Interviewer: A lone loop arginine sits between the strands and the helix of this site on 2,3,4,5-tetrahydropyridine-2,6-dicarboxylate N-acetyltransferase.

The target sequence is: MMLSFSGKMPRDEGAVFVAANATVLGDVTLGRGVNIWYGAVLRADEGALILGENSNVQDNAVLHCDPGGQVVLGKNVTVGHSALVHGCTVGDNSLIGMHATILNHAVVGKNCIIGAGALVPEGMVIPDNSVAVGVPARVIKTIRDDQLAHNIENAKAYVEMGRQHAALGSHAEK

The starting antibody Fv is: VH: EVQLLESGGGLVQPGGSLRLSCAASGFKFHLSIMSWVRQAPGKGLEWVSAIGAVSGKAYYADSVKGRFTISRDNSKNTLYLQMNSLRAEDTAVYYCAKTGFLHDELDFWGQGTLVTVSS VL: DIQMTQSPSSLSASVGDRVTITCRASQSIDEHLNWYQQKPGKAPKLLIYAATNLQSGVPSRFSGSGSGTDFTLTISSLQPEDFATYYCQQDLEFPYTFGQGTKVEIK

The two are predicted to dock like this:
Amino acid sequence: MMLSFSGKMPRDEGAVFVAANATVLGDVTLGRGVNIWYGAVLRADEGALILGENSNVQDNAVLHCDPGGQVVLGKNVTVGHSALVHGCTVGDNSLIGMHATILNHAVVGKNCIIGAGALVPEGMVIPDNSVAVGVPARVIKTIRDDQLAHNIENAKAYVEMGRQHAALGSHAEK
Amino acid sequence: EVQLLESGGGLVQPGGSLRLSCAASGFKFHLSIMSWVRQAPGKGLEWVSAIGAVSGKAYYADSVKGRFTISRDNSKNTLYLQMNSLRAEDTAVYYCAKTGFLHDELDFWGQGTLVTVSS
Amino acid sequence: DIQMTQSPSSLSASVGDRVTITCRASQSIDEHLNWYQQKPGKAPKLLIYAATNLQSGVPSRFSGSGSGTDFTLTISSLQPEDFATYYCQQDLEFPYTFGQGTKVEIK
Repeated sequence: MMLSFSGKMPRDEGAVFVAANATVLGDVTLGRGVNIWYGAVLRADEGALILGENSNVQDNAVLHCDPGGQVVLGKNVTVGHSALVHGCTVGDNSLIGMHATILNHAVVGKNCIIGAGALVPEGMVIPDNSVAVGVPARVIKTIRDDQLAHNIENAKAYVEMGRQHAALGSHAEK
Repeated sequence: EVQLLESGGGLVQPGGSLRLSCAASGFKFHLSIMSWVRQAPGKGLEWVSAIGAVSGKAYYADSVKGRFTISRDNSKNTLYLQMNSLRAEDTAVYYCAKTGFLHDELDFWGQGTLVTVSS
Repeated sequence: DIQMTQSPSSLSASVGDRVTITCRASQSIDEHLNWYQQKPGKAPKLLIYAATNLQSGVPSRFSGSGSGTDFTLTISSLQPEDFATYYCQQDLEFPYTFGQGTKVEIK
């Protein structure tokens, strides 16, 4: 559901899929290839949400920010099932694990993995090419080349799956 | 379900050669680091070799360096170990194992194949 | 190379006993420590990864603790099926190295 708020409407710059039961509200920019999955909530009522090319926001994930803040996702970013991404930046090719929480002013660099269930505290900087896990999150290793390949392949797979799920919606409109 | 199945073991004379294979299924083989681990009769576990998924970079224990070559064929989901210049101390059960995604644990192992180096 | 030393080399215990096995690394490996169980004639099976995480399908009587250089595997109430040899292993860097093993025998 695409919703206007305070005179601002989500901008669709080429998203391939937005689930009918997802909420996308206010100052949201959806880059080319973006796919938004079932039950996801992108609520830009107090700031901006910017999603880079081919990024995916999976089932029941939440993007929000405080007044005047923003969420910025780079290219090929995965936001896993039920993750919470709040007021932060996530660099290109990074994967946010299922149920992970990224708090205000945190910076997740490029080519990172944030493990499932991890908590990245306010203002924490995860350097490029990091694998971070735990509550609170801690960098445990530099990303391996197979892990980075997995992140990129996963983002591509979600774009293709998004196109398939979008075709289901076309059927249902009749 | 992850499955790893080793083959190619047998009896060989010192100085001989064998090639082991490990058929993989149930996971994205082309994105997984693979290892060989061996166990001499009545002894503990010894890591032998690993090969990267994307780079194809190979790593070896000092005890086998220069004699063993690890390789993979991603189109056949198969891991290989070419063993040359075999010695009696290479007698062992050889296991293939995959590395877990997030951490580097050997999370799944095959049943092993026995290599016996004897006159 | 990082050397892993297990203690004891073997032990005997009764069903229901609490069993502890220790593993010491020659240098800090943070939490990069795994535990494996191997029954006679079988492949090793992962029990614990990253020092404290229980692998899926492993009974909750198994637990791991420690970080840095000193690690412990605990079996809270030993069962007849826990007769096996247990290995610790570091995965911080190649070459991966194993402890020499601890054989657990049921009285």

Designer: That is Arg144. Binder residues carry HC or LC, for heavy or light chain, and are numbered sequentially along each; unlabelled residues are the target's. All structures and binding changes here are computed, not measured.

Interviewer: The first trial pairs HC Ala53Lys with LC Asp91Arg. The alanine packs against Asp146; the aspartate salt-bridges Lys141. Is predicted affinity enhanced over the starting design?

Designer: No, greatly diminished, with no reliable pose. Arginine could repel Lys141, but either swap may be responsible.

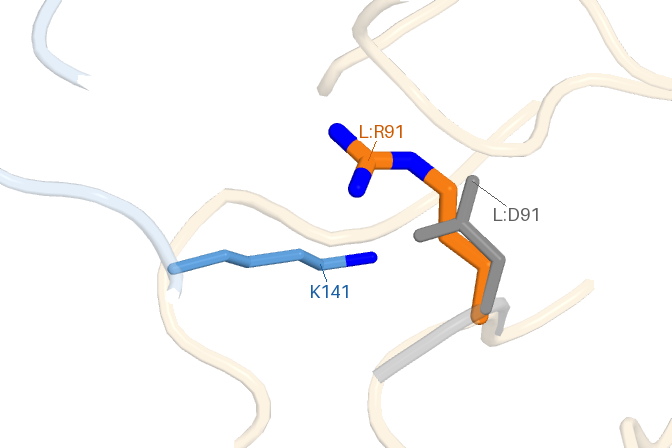
LC Asp91Arg near Lys141, overlaid on the earlier pose, with old side chain gray, new orange and target residues blue. Only one of the repeated predictions is pictured each time, with dashes for its possible hydrogen bonds; the text counts only contacts that most of the models share.

Interviewer: HC Ser55, in CDR-H2, hydrogen-bonds to Asp145 through backbone and side chain. Categorise the predicted effect of HC Ser55Val.

Designer: Strongly affinity-reducing. The placement becomes uncertain, but valine lacks the hydroxyl that presumably suits this carboxylate.

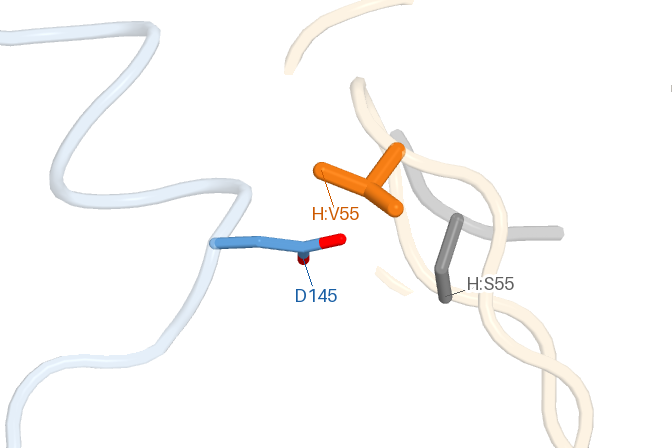
HC Ser55Val near Asp145.

Interviewer: LC Glu31 salt-bridges Arg138, as LC Asp91 does Lys141. Do LC Glu31Asp and LC Asp91Phe leave predicted binding better or worse?

Designer: Far worse, without a dependable pose. One swap shortens an acid and the other removes one, so both salt bridges may suffer.

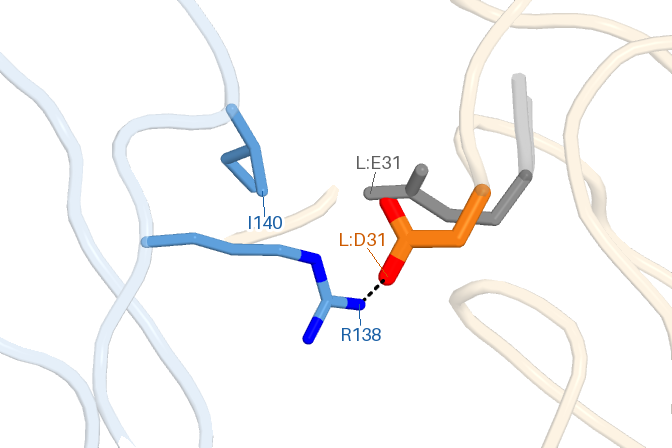
LC Glu31Asp near Arg138 and Ile140.

Interviewer: HC Ala53 rests on Asp146, and HC Val54 on Asp145. Is the modelled interaction likely to be reinforced by HC Ala53Gly with HC Val54Asp?

Designer: No, likely badly undermined, and the geometry is unresolved. The new acid may repel those aspartates, or glycine may loosen the loop.

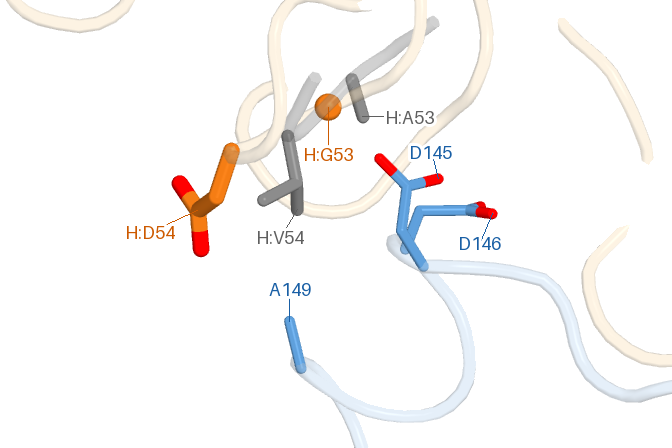
HC Val54Asp and HC Ala53Gly near Asp145, Asp146 and Ala149.

Interviewer: HC Asp104, in CDR-H3, salt-bridges Lys141 and Arg144. How do HC Asp104Thr and LC Asp91Ser, replacing both acids at Lys141, affect the computed favourability of binding?

Designer: It drops sharply, and no trustworthy pose emerges. Small hydroxyl side chains probably cannot replace negative charge at this basic patch.

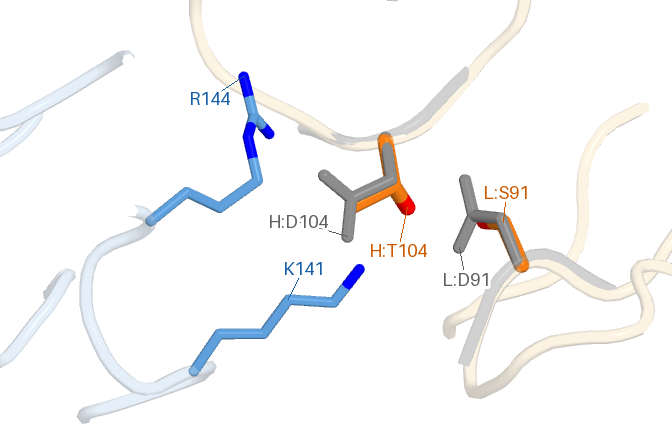
HC Asp104Thr and LC Asp91Ser near Lys141 and Arg144, overlaid on the earlier pose.

Interviewer: HC Gly52, in CDR-H2, has no stable target contact. Does HC Gly52Asn show enhanced predicted affinity over the running best, still the starting design?

Designer: Yes, greatly enhanced, and it becomes the running best. Asparagine only grazes Asp145, while HC Ile33 leaves Asp146 and LC His32 stops packing on Ile140 and Lys141. The contacts don't explain the gain; perhaps replacing glycine steadies the loop.

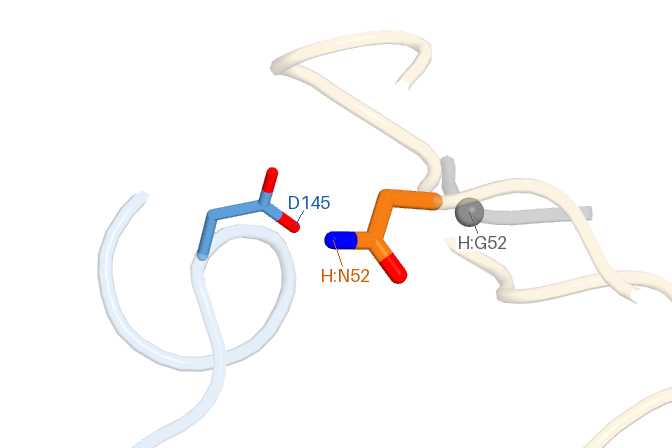
HC Gly52Asn near Asp145.

Interviewer: HC Ile33 packs against Arg144, to which HC His103 makes a backbone hydrogen bond. How would you categorise HC Ile33Leu with HC His103Tyr?

Designer: Affinity-enhancing in the prediction, so both carry forward. Those contacts persist, and tyrosine adds packing on Ile140. HC Asn52 now packs on Asp145, and HC Val54 gains a backbone hydrogen bond there. The larger ring plausibly suits the hydrophobic isoleucine, but neither swap can claim sole credit.

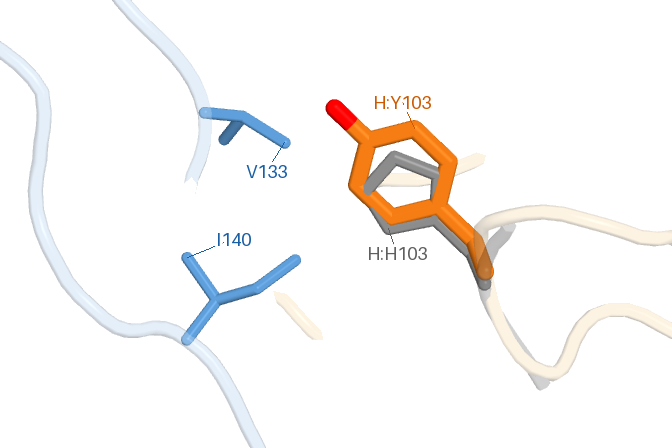
HC His103Tyr near Val133 and Ile140.

Interviewer: HC Leu33 now lies against Arg144. Tell me whether HC Leu33Tyr is expected to bind better or worse than the running best.

Designer: Worse. Tyrosine still packs on Arg144, so the contacts offer no clear cause; the ring may be too bulky.

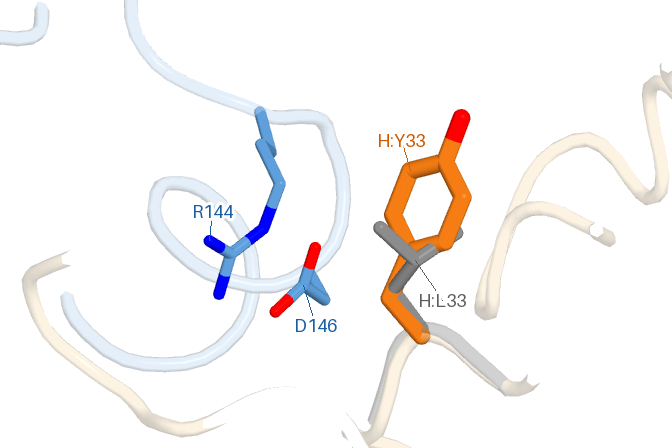
HC Leu33Tyr near Arg144 and Asp146.

Interviewer: HC Ser32, in CDR-H1, just brushes Asp146. Is HC Ser32Lys likely to reinforce the modelled interaction?

Designer: No, it likely undermines it. Lysine also merely brushes Asp146, forming no salt bridge, and HC Phe101 loses its packing on Gln147. The long side chain may disturb neighbouring CDR-H3.

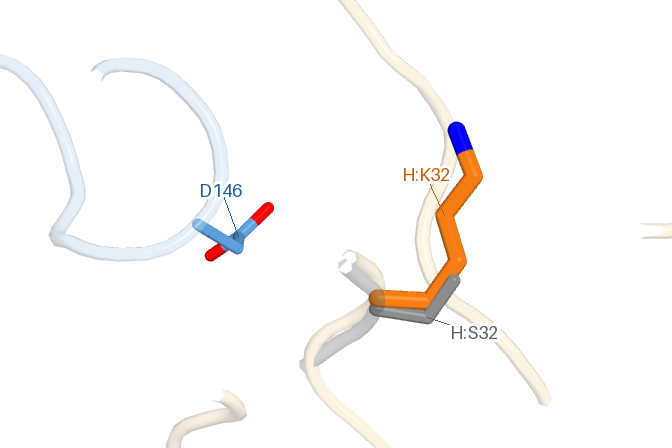
HC Ser32Lys near Asp146.

Interviewer: HC Leu31 lies on the helix, against Ala149, His150 and Glu153. What does HC Leu31Ile do to the computed favourability of binding?

Designer: It goes down. Isoleucine keeps those partners and HC His30 gains packing on Glu153, but HC Leu33 comes off Arg144. Branching nearer the backbone may shift the loop.

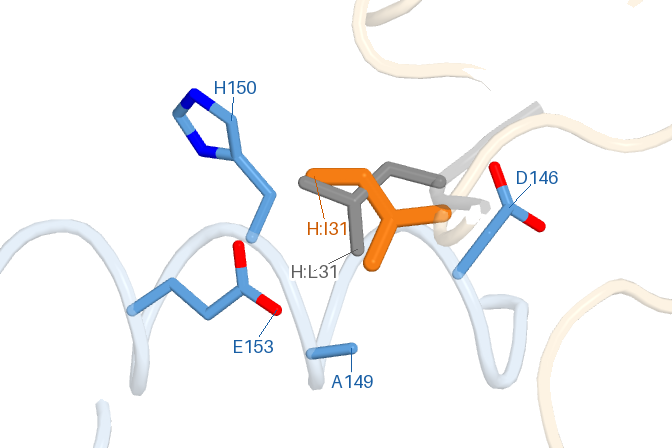
HC Leu31Ile near Asp146, Ala149, His150 and Glu153.

Interviewer: Does HC Leu31Tyr, replacing that same helix-facing leucine, enhance predicted affinity?

Designer: No, it diminishes it. Tyrosine touches the same residues, but HC His30 loses its hydrogen bond to Glu153, and HC Phe101 stops packing on Ile113 and Gln147. Both substitutions suggest that leucine's shape best accommodates its neighbours.

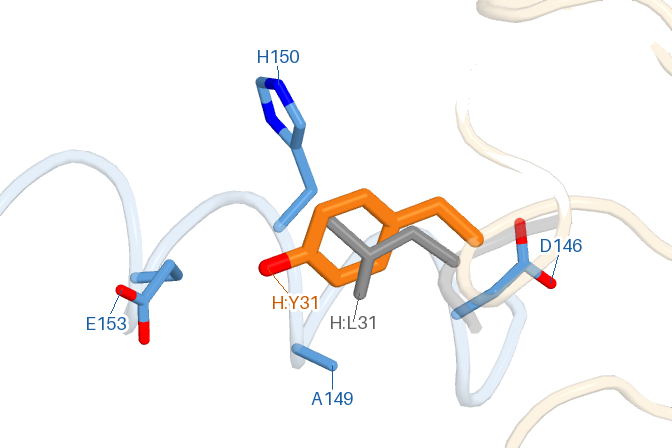
HC Leu31Tyr near Asp146, Ala149, His150 and Glu153.

Interviewer: In the running best, HC Leu102 packs on Val131 and makes a backbone hydrogen bond to Gln147. Categorise the predicted effect of HC Leu102Gly.

Designer: Affinity-reducing. That bond survives, but the packing goes, along with HC Phe101's backbone hydrogen bonds to Arg144 and Gln147. Leucine probably anchors CDR-H3 on the hydrophobic strand surface.

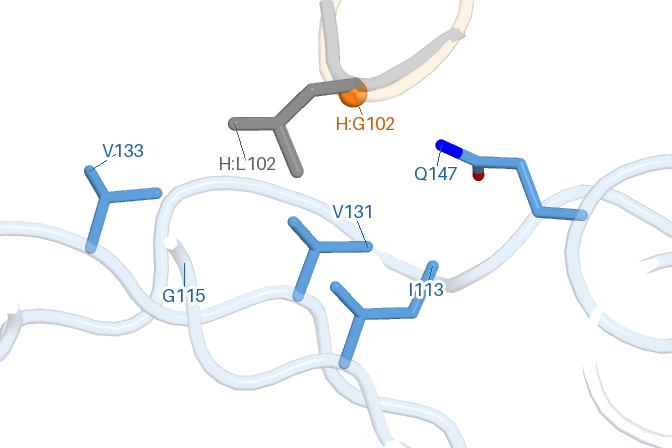
HC Leu102Gly near Ile113, Gly115, Val131, Val133 and Gln147.

Interviewer: HC Asn52 packs on Asp145; HC Tyr103 packs on Ile140 and bonds to Arg144. Do the reversions HC Asn52Gly and HC Tyr103His leave predicted binding better or worse?

Designer: Worse. The backbone bond to Arg144 stays, but both packing contacts go, and HC Leu33 leaves Arg144. HC Leu102 gains contact with Gly115, and LC His32 and LC Asp91 with Lys141, apparently without compensating. The reversions' separate costs remain unknown.

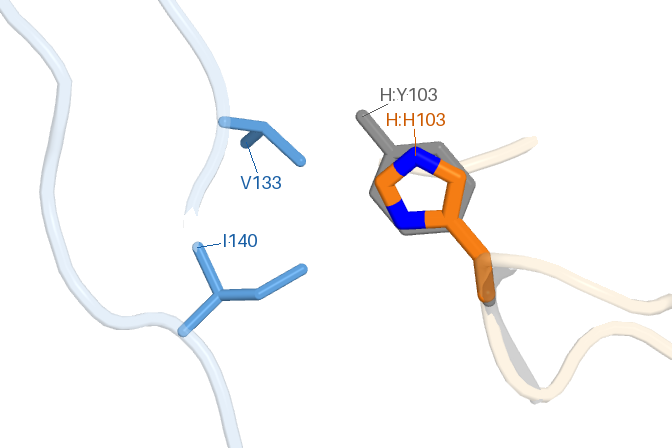
HC Tyr103His near Val133 and Ile140.

Interviewer: HC Ser55 hydrogen-bonds to Asp145, and LC Glu31 salt-bridges Arg138. Are HC Ser55Asn and LC Glu31Tyr likely to reinforce the modelled interaction?

Designer: No, they likely undermine it. Asparagine still bonds to Asp145, but the backbone bonds from HC positions 54 and 55 go, as does packing by HC Asn52 and HC Leu33. HC Val54 gains contact with Asp146. Tyrosine packs on Arg138, whose salt bridge passes to LC Asp30. The weakened hold on Asp145 may be the cost, though neither swap is isolated.

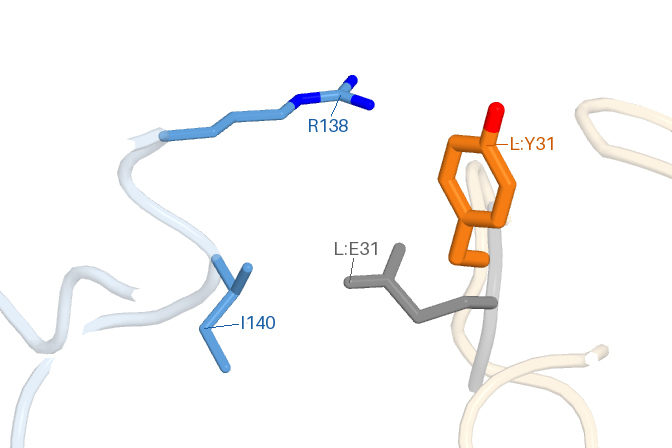
LC Glu31Tyr near Arg138 and Ile140.

Interviewer: HC Leu33 packs on Arg144, and HC Leu102 on Val131. How is the computed favourability of binding affected by HC Leu33Met with HC Leu102Lys?

Designer: It falls steeply. Methionine retains Arg144, and HC Ala53 gains a backbone hydrogen bond to Asp145. Lysine keeps the backbone bond to Gln147 but loses Val131. Charge on a hydrophobic surface is the likelier culprit, though methionine may contribute.

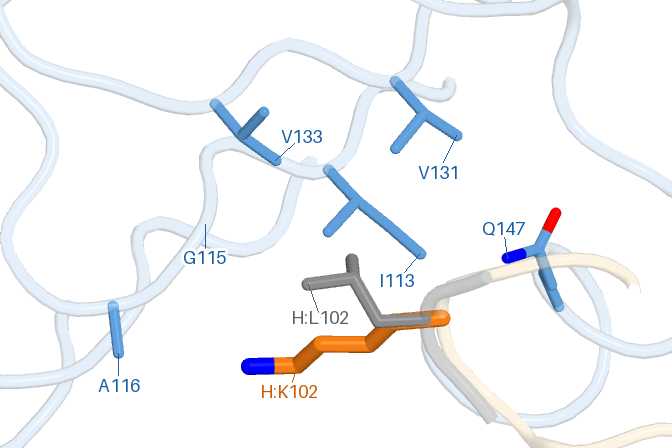
HC Leu102Lys near Ile113, Gly115, Ala116, Val131, Val133 and Gln147.

Interviewer: Which design comes out best overall?

Designer: The one carrying HC Ile33Leu, HC Gly52Asn and HC His103Tyr, with LC unchanged. It is predicted to bind far better than the start, and its interface is modelled with confidence.

Its sequence is: VH: EVQLLESGGGLVQPGGSLRLSCAASGFKFHLSLMSWVRQAPGKGLEWVSAINAVSGKAYYADSVKGRFTISRDNSKNTLYLQMNSLRAEDTAVYYCAKTGFLYDELDFWGQGTLVTVSS VL: DIQMTQSPSSLSASVGDRVTITCRASQSIDEHLNWYQQKPGKAPKLLIYAATNLQSGVPSRFSGSGSGTDFTLTISSLQPEDFATYYCQQDLEFPYTFGQGTKVEIK

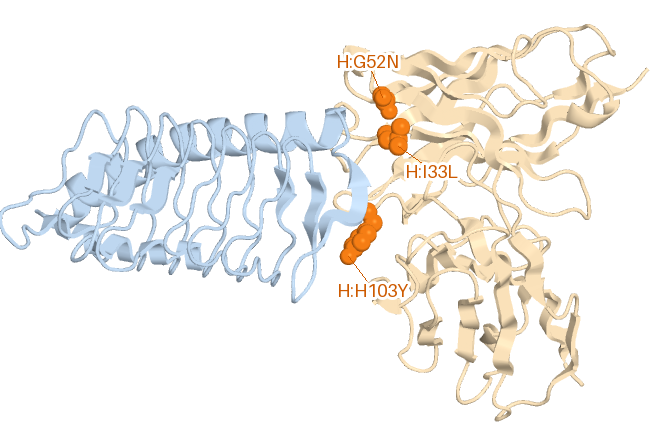
The final complex, with target pale blue, binder pale orange and side chains that differ from the start as orange spheres.

Interviewer: What does this target want from a binder?

Designer: The predictions favor a CDR-H3 that hydrogen-bonds through its backbone to Arg144 and Gln147 while covering the strands with hydrophobic side chains: HC Phe101 on Ile113, HC Leu102 on Val131 and HC Tyr103 on Ile140. They favor acids facing the basic residues, HC Asp104 at Lys141 and Arg144 and LC Glu31 at Arg138, and keeping LC Asp91, although these acids change only in paired swaps.

Around Asp145 they favor small polar side chains, HC Asn52 and HC Ser55, with HC Val54 packing alongside. Leucine suits HC position 31 on the helix, beside HC His30's bond to Glu153, and HC position 33 on Arg144. They argue against tyrosine at either leucine position, isoleucine at HC 31, lysine at HC 32, valine at HC 55 and losing the hydrophobic side chain at HC 102. A swap can keep its own contacts and still cost its neighbours theirs.